Scientist: The target is a CinA family protein from Oscillospiraceae.

Target sequence: MIIAKCDKVVTKKLDIVTDCVVKYLCEHGITVSTAESCTGGILSSAITSVAGASGIFELGMCCYSERVKESVLGVDEEIISQYGVYSSQTAMAMASGIRKLSNADIGVGITGIAGPHDDSVSGKRAGTVYISVCSEDKEITRELRLYESLAEVTRENVRVESAVSALRMVAELVGLEIKEVI

Starting binder: NNKPKFILLNETENYRLFEVEELGTTYYQIGDKNDPGSTIRIPLEGMSAEQKKARFLEVVAEYEQ

Computed backbone of the complex, before any changes:
Amino acid sequence: MIIAKCDKVVTKKLDIVTDCVVKYLCEHGITVSTAESCTGGILSSAITSVAGASGIFELGMCCYSERVKESVLGVDEEIISQYGVYSSQTAMAMASGIRKLSNADIGVGITGIAGPHDDSVSGKRAGTVYISVCSEDKEITRELRLYESLAEVTRENVRVESAVSALRMVAELVGLEIKEVI
Amino acid sequence: NNKPKFILLNETENYRLFEVEELGTTYYQIGDKNDPGSTIRIPLEGMSAEQKKARFLEVVAEYEQ
């Protein structure tokens, strides 16, 4: 199992944060949809692992190709040509696109470089991840540099930590305070 | 020139509100002075300068607690 190759601290953090966020969304009737690239479906899998998630999870899409981002999510081809697929702008467009497509309250977009190799075309390092979460009245976007914070930068650690970070940003968007996980 | 154009509308100790022109569109973006990779966009189209300032301050207050 892919998650089983990951650091136990990161996997436990994902379980705890997911449980907190999904339960809060369920309590408040707030729906969410996800557009994932580098995380490969780990975020949507984590969300749906919580009992009751069917009441709030509208759509999860793993969209690896530039063409699918454009044709299905409606990411403007000029955004990708100007900023590249690994950019805040692409993450923003993915989040907005999945939210519009699914009519969810919240859209989540994730793009980045899970590794193990850096991206020579853009010059960006493995562990560079862009996440955007949006609702009707706010869109929060972050560039993560996970090579600065992870004890070990592996493809699986980057993917799982990105899912954790996306869930923390959803919590921030809706005003949920998550206590620090140790 | 594809460079976005930034117009500063309001500022607090840690945040700036910009009107941004990019790829033929206008949007409103809050930048974090302490984390350049972190931004928040909020819809302010059609609001007065006073309304834009009020909404900006409301949003950043969540982070200045």

Colleague: All structures and outcomes here are computed predictions, not measurements.

Scientist: The first round makes Asn1→Gln and Thr39→Ser in the binder. Asn1 has no lasting target contact, while Thr39, on a strand, hydrogen-bonds backbone to backbone with target Thr141. Does the variant at least match the start?

Colleague: It is predicted to surpass it, and becomes the parent sequence. Gln1 stays unengaged and Ser39 keeps the backbone bond, so the contacts don't explain the gain.

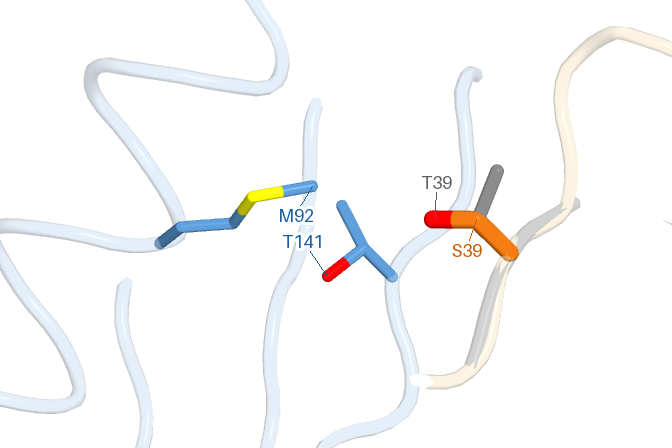
Thr39→Ser near target Met92 and Thr141, with the old side chain gray, the new one orange and target residues blue. In every panel, a dashed line is a polar contact in that particular model; a bond that most other predictions lack is treated as absent in the text.

Scientist: Ile40, on the same strand, packs against target Lys138. Does binding go down after Ile40→Tyr?

Colleague: Predicted binding drops sharply, and no reliable complex emerges. The large ring may not fit where isoleucine meets the lysine's hydrocarbon stem.

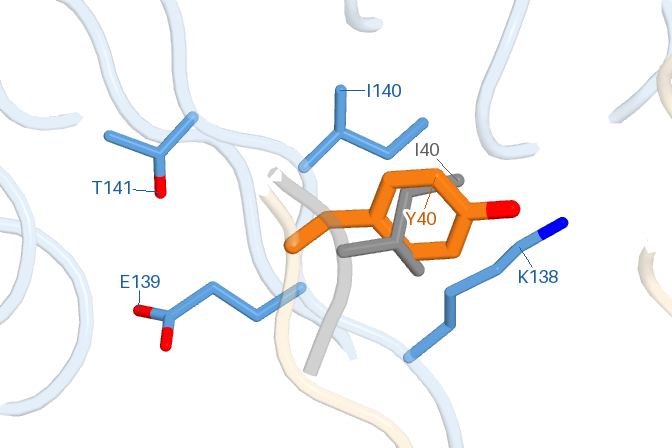
Ile40→Tyr, overlaid on the parent's pose, near target Lys138 through Thr141.

Scientist: Binder Glu22 hydrogen-bonds to and rests against target Tyr83. Binder Arg41 packs against target Met92 and pairs backbones with Glu139. Do Glu22→Ala and Arg41→Lys make a better or worse binder?

Colleague: A much worse one in the prediction, with no trustworthy pose. Alanine cannot make the side-chain hydrogen bond, and lysine may cover Met92 less well. Either could be responsible.

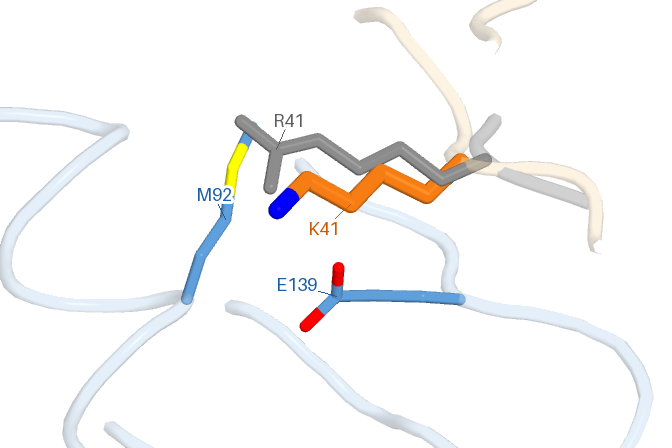
Arg41→Lys, overlaid on the parent's pose, near target Met92 and Glu139.

Scientist: Asn34→Lys and Met47→Lys change binder loop residues with no steady hold on the target. Is this a weaker or stronger partner?

Colleague: Stronger, by the prediction, so both carry forward. Neither lysine makes a stable contact. Added positive charge might suit the acidic target surface, but that is conjecture.

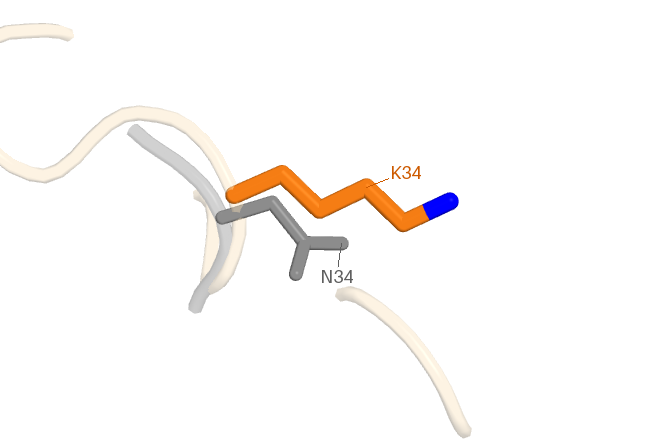
Asn34→Lys, with no target residue close enough to draw.

Scientist: Binder Ser38 hydrogen-bonds to and packs against target Arg142, and Pro43, just past the strand, touches target Asp137. With Ser38→Val and Pro43→Ser, does it hold on as well?

Colleague: No, its modelled grip is far weaker. Val38 keeps the packing without the hydrogen bond, while Ser43 still touches Asp137 and adds a backbone bond to it. Losing proline's rigidity may be costly, though valine could also be the cause.

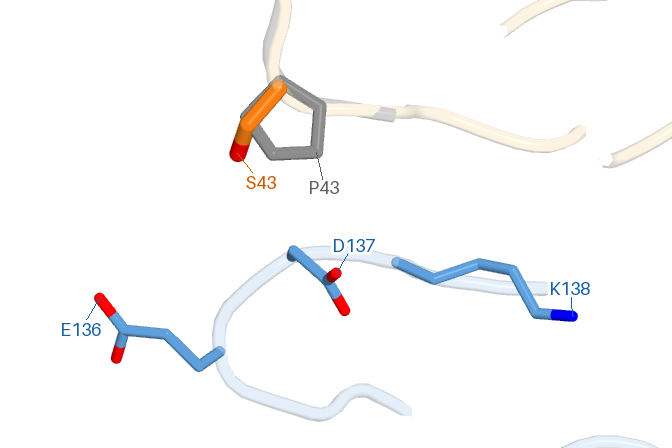
Pro43→Ser near target Glu136, Asp137 and Lys138.

Scientist: Binder Leu23, in a loop, leans on Ile79 of a target helix, and Ser39 pairs with target Thr141. What happens with Leu23→Arg and Ser39→Thr?

Colleague: Predicted binding stays about level, so the parent sequence stands. Arg23 trades the Ile79 contact for a hydrogen bond to target Gln82, binder Glu22 stops packing against Tyr83, and Thr39 keeps the backbone bond. The gains and losses may cancel.

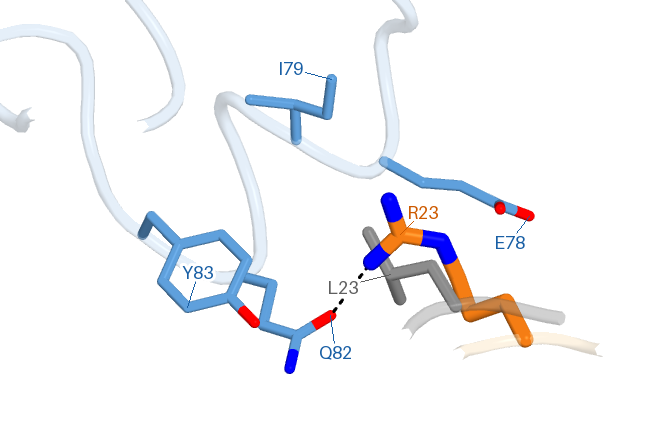
Leu23→Arg near target Glu78, Ile79, Gln82 and Tyr83.

Scientist: In the parent sequence, Tyr63 on the binder's helix only grazes target Lys138, Ile140 and Glu172. Does Tyr63→Trp do at least as well?

Colleague: It is predicted to fall far short, without a dependable binding mode. Such light contacts hardly explain that. Tryptophan may be too bulky, and it lacks the hydroxyl that can reach Glu172.

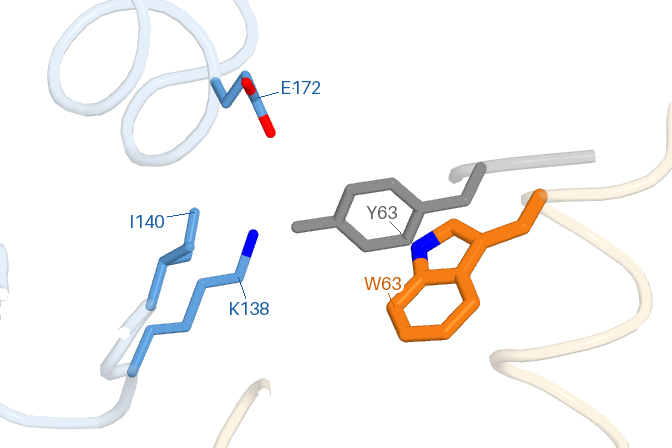
Tyr63→Trp near target Lys138, Ile140 and Glu172.

Scientist: Leu23 touches target Ile79, and the binder's helical Arg55 forms a salt bridge with target Asp137. Does binding fall after Leu23→Thr and Arg55→Phe?

Colleague: Yes, steeply in the model, and the docking becomes uncertain. Phenylalanine cannot form that salt bridge. Since an earlier variant tolerates replacing Leu23, I suspect position 55, but neither mutation is isolated.

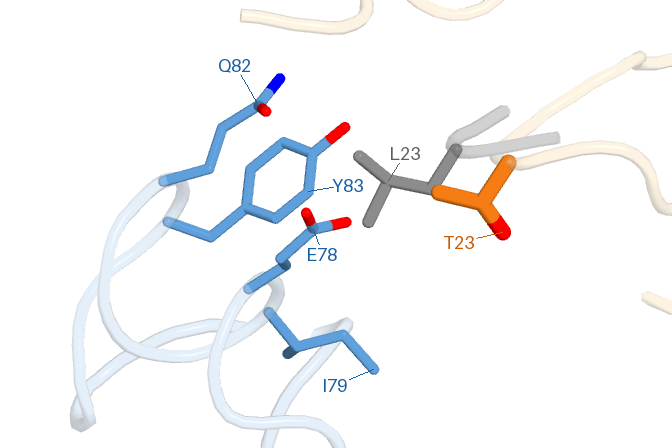
Leu23→Thr, overlaid on the parent's pose, near target Glu78, Ile79, Gln82 and Tyr83.

Scientist: How would you assess Ser39→Gly with Ile40→Ala, at the binder residues that meet target Thr141 and Lys138?

Colleague: As a far worse predicted binder, with no convincing placement. Glycine may loosen the strand, and alanine leaves little to pack against Lys138.

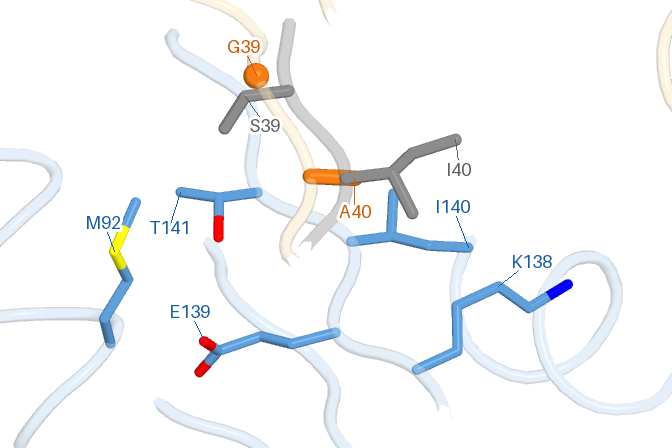
Ser39→Gly and Ile40→Ala, overlaid on the parent's pose, near target Met92 and Lys138 through Thr141.

Scientist: Ser39 bonds to target Thr141 through its backbone. Is Ser39→Pro a weaker or stronger partner?

Colleague: Much weaker, the prediction suggests, and no clear pose forms. Proline has no backbone NH to donate and distorts strands, so it probably breaks the pairing.

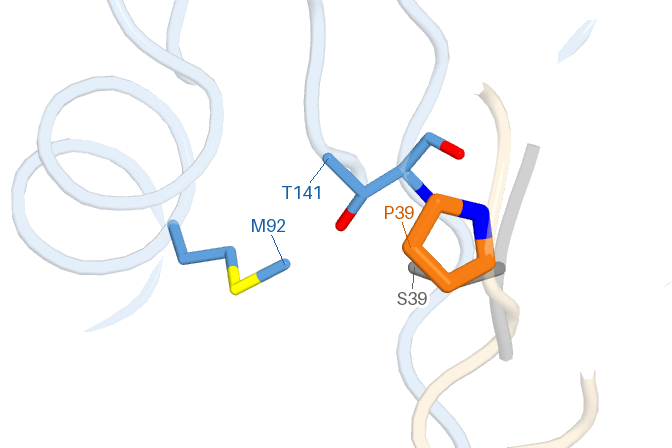
Ser39→Pro, overlaid on the parent's pose, near target Met92 and Thr141.

Scientist: Binder Ile40 packs against target Lys138, and Glu62, on the binder's helix, forms a salt bridge with that lysine. Does Ile40→Lys with Glu62→Val hold on as well as before?

Colleague: No, it is expected to hold far less well, and its position is unresolved. The pair puts a positive charge beside Lys138 and removes a negative partner, and both plausibly hurt.

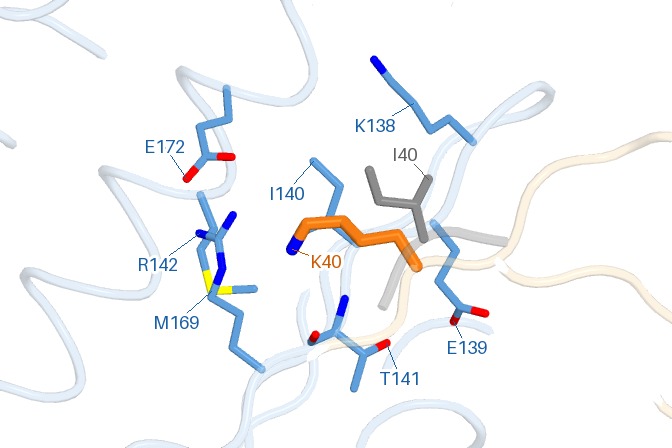
Ile40→Lys, overlaid on the parent's pose, near target Lys138, Ile140, Met169 and Glu172.

Scientist: What happens with Ile40→Leu and Arg41→Glu, where the binder meets target Lys138, Met92 and Glu139?

Colleague: Computed binding decreases greatly, leaving no credible arrangement. Glu41 could repel Glu139, and leucine suits strands less well than isoleucine. Their effects can't be separated here.

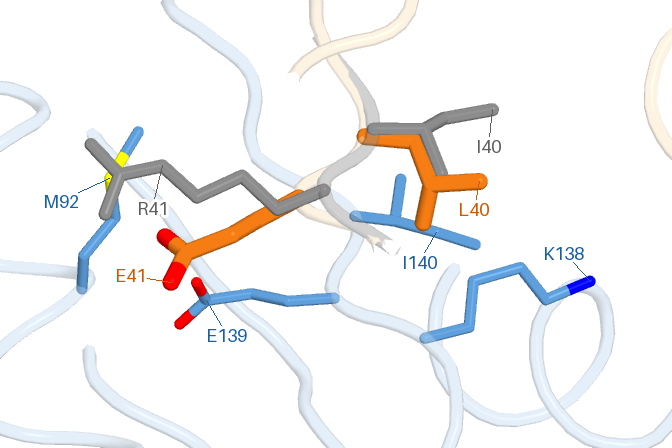
Ile40→Leu and Arg41→Glu, overlaid on the parent's pose, near target Met92, Lys138, Glu139 and Ile140.

Scientist: Ser38 hydrogen-bonds to and lies against target Arg142. Does Ser38→Phe alone match the parent sequence?

Colleague: It is predicted to beat it, and becomes the new parent sequence. Phe38 gives up the hydrogen bond but still packs against Arg142. An aromatic face suits arginine's flat, charged group, which may outweigh the lost bond.

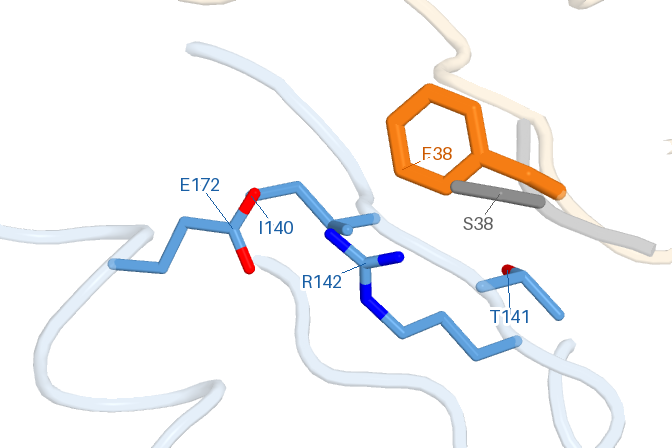
Ser38→Phe near target Ile140, Thr141, Arg142 and Glu172.

Scientist: Does binding go down after Ser39→Val, at the backbone link to target Thr141?

Colleague: No, the prediction stays about level, and Ser39 is retained. Val39 keeps the link and also packs against Thr141, while binder Arg55 gains a hydrogen bond to the backbone of target Asp137. Backbone pairing seems to matter more here than the side chain.

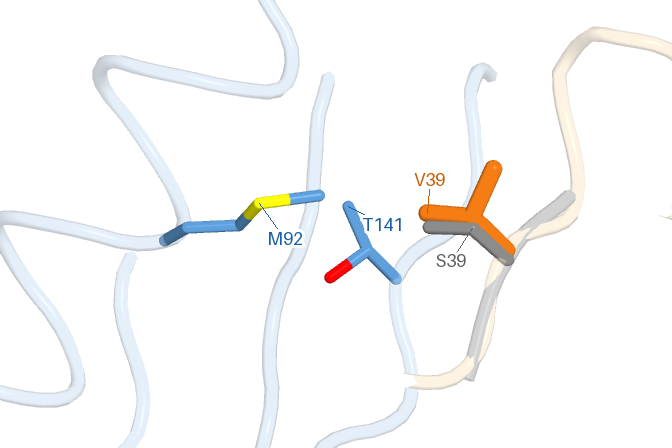
Ser39→Val near target Met92 and Thr141.

Scientist: Binder Phe38 lies against target Arg142, and Arg41 meets target Met92 and Glu139. Are Phe38→Trp and Arg41→Asn for better or worse?

Colleague: For worse, as modelled. Trp38 still packs against Arg142. Asn41 keeps the backbone pairing and adds a hydrogen bond to Glu139, but loses Met92. Binder Ile40 gains contact with target Ile140, while binder Ile42 leaves Lys138. Asparagine's short reach may be the cost, though tryptophan could contribute.

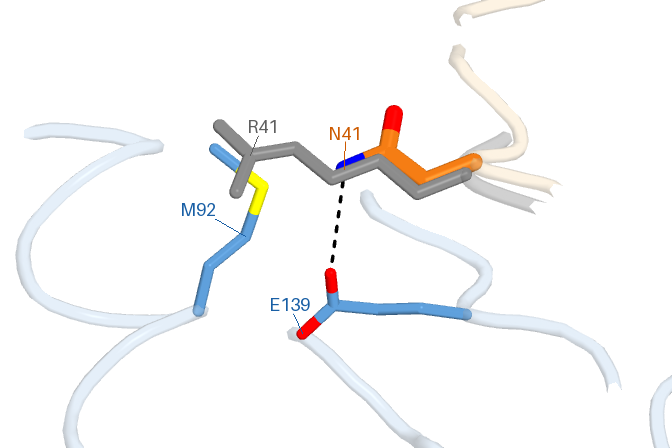
Arg41→Asn near target Met92 and Glu139.

Scientist: With those same parent contacts at stake, do Phe38→Tyr and Arg41→Ile give a weaker or stronger partner?

Colleague: Far weaker, it appears from the prediction, which settles on no firm pose. Isoleucine lacks arginine's reach and charge, but tyrosine's extra hydroxyl can't be excluded as a cause.

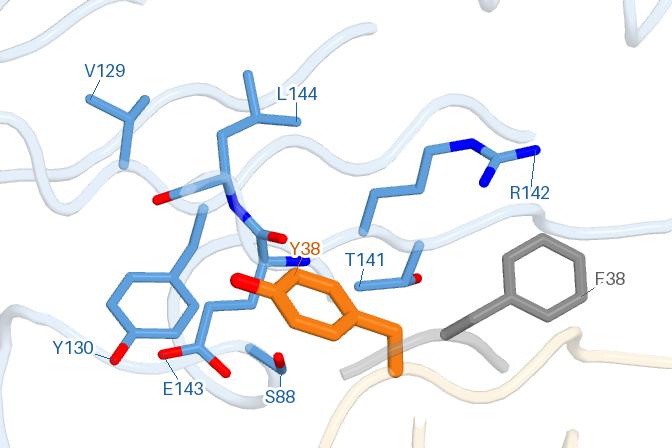
Phe38→Tyr, overlaid on the parent's pose, near target Val129, Tyr130, Arg142 and Glu143.

Scientist: Which design is best overall?

Colleague: The one carrying Asn1→Gln, Asn34→Lys, Ser38→Phe, Thr39→Ser and Met47→Lys. Its predicted binding is far better than the start's, with a confidently modelled interface.

Final binder: QNKPKFILLNETENYRLFEVEELGTTYYQIGDKKDPGFSIRIPLEGKSAEQKKARFLEVVAEYEQ

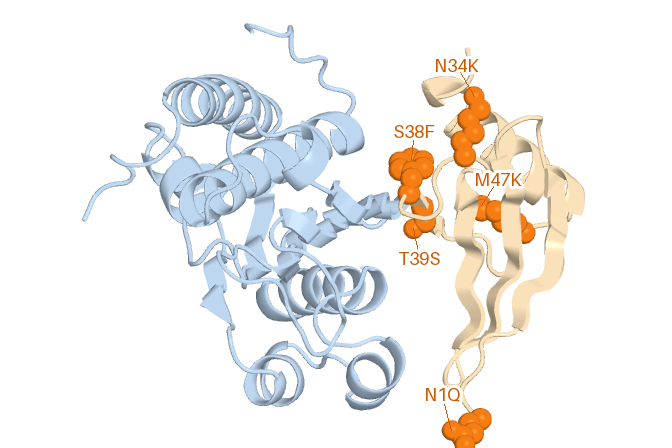
The final complex, with the target pale blue, the binder pale orange and side chains that differ from the start as orange spheres.

Scientist: So what does this target want from a binder?

Colleague: The predictions favor a strand that pairs with the target's own, with binder Gly37, Ser39 and Arg41 bonding to the backbones of target Glu143, Thr141 and Glu139. They favor phenylalanine at 38 against Arg142, isoleucines at 40 and 42 against Lys138, and arginine at 41 reaching Met92. Position 39 accepts serine or valine, and apparently threonine.

Around that strand, the best model has binder Glu62 and Arg55 in salt bridges with target Lys138 and Asp137, Pro43 against Asp137, and Tyr63 hydrogen-bonded to Glu172. Binder Asn2, Glu22 and Leu23 meet the target helix bearing Ile79, Gln82 and Tyr83.

The predictions argue against proline at 39, tyrosine at 40 and tryptophan at 63. Every other variant replacing Ile40 or Arg41 also fares worse, as do those removing either salt bridge, although paired mutations leave the individual causes uncertain.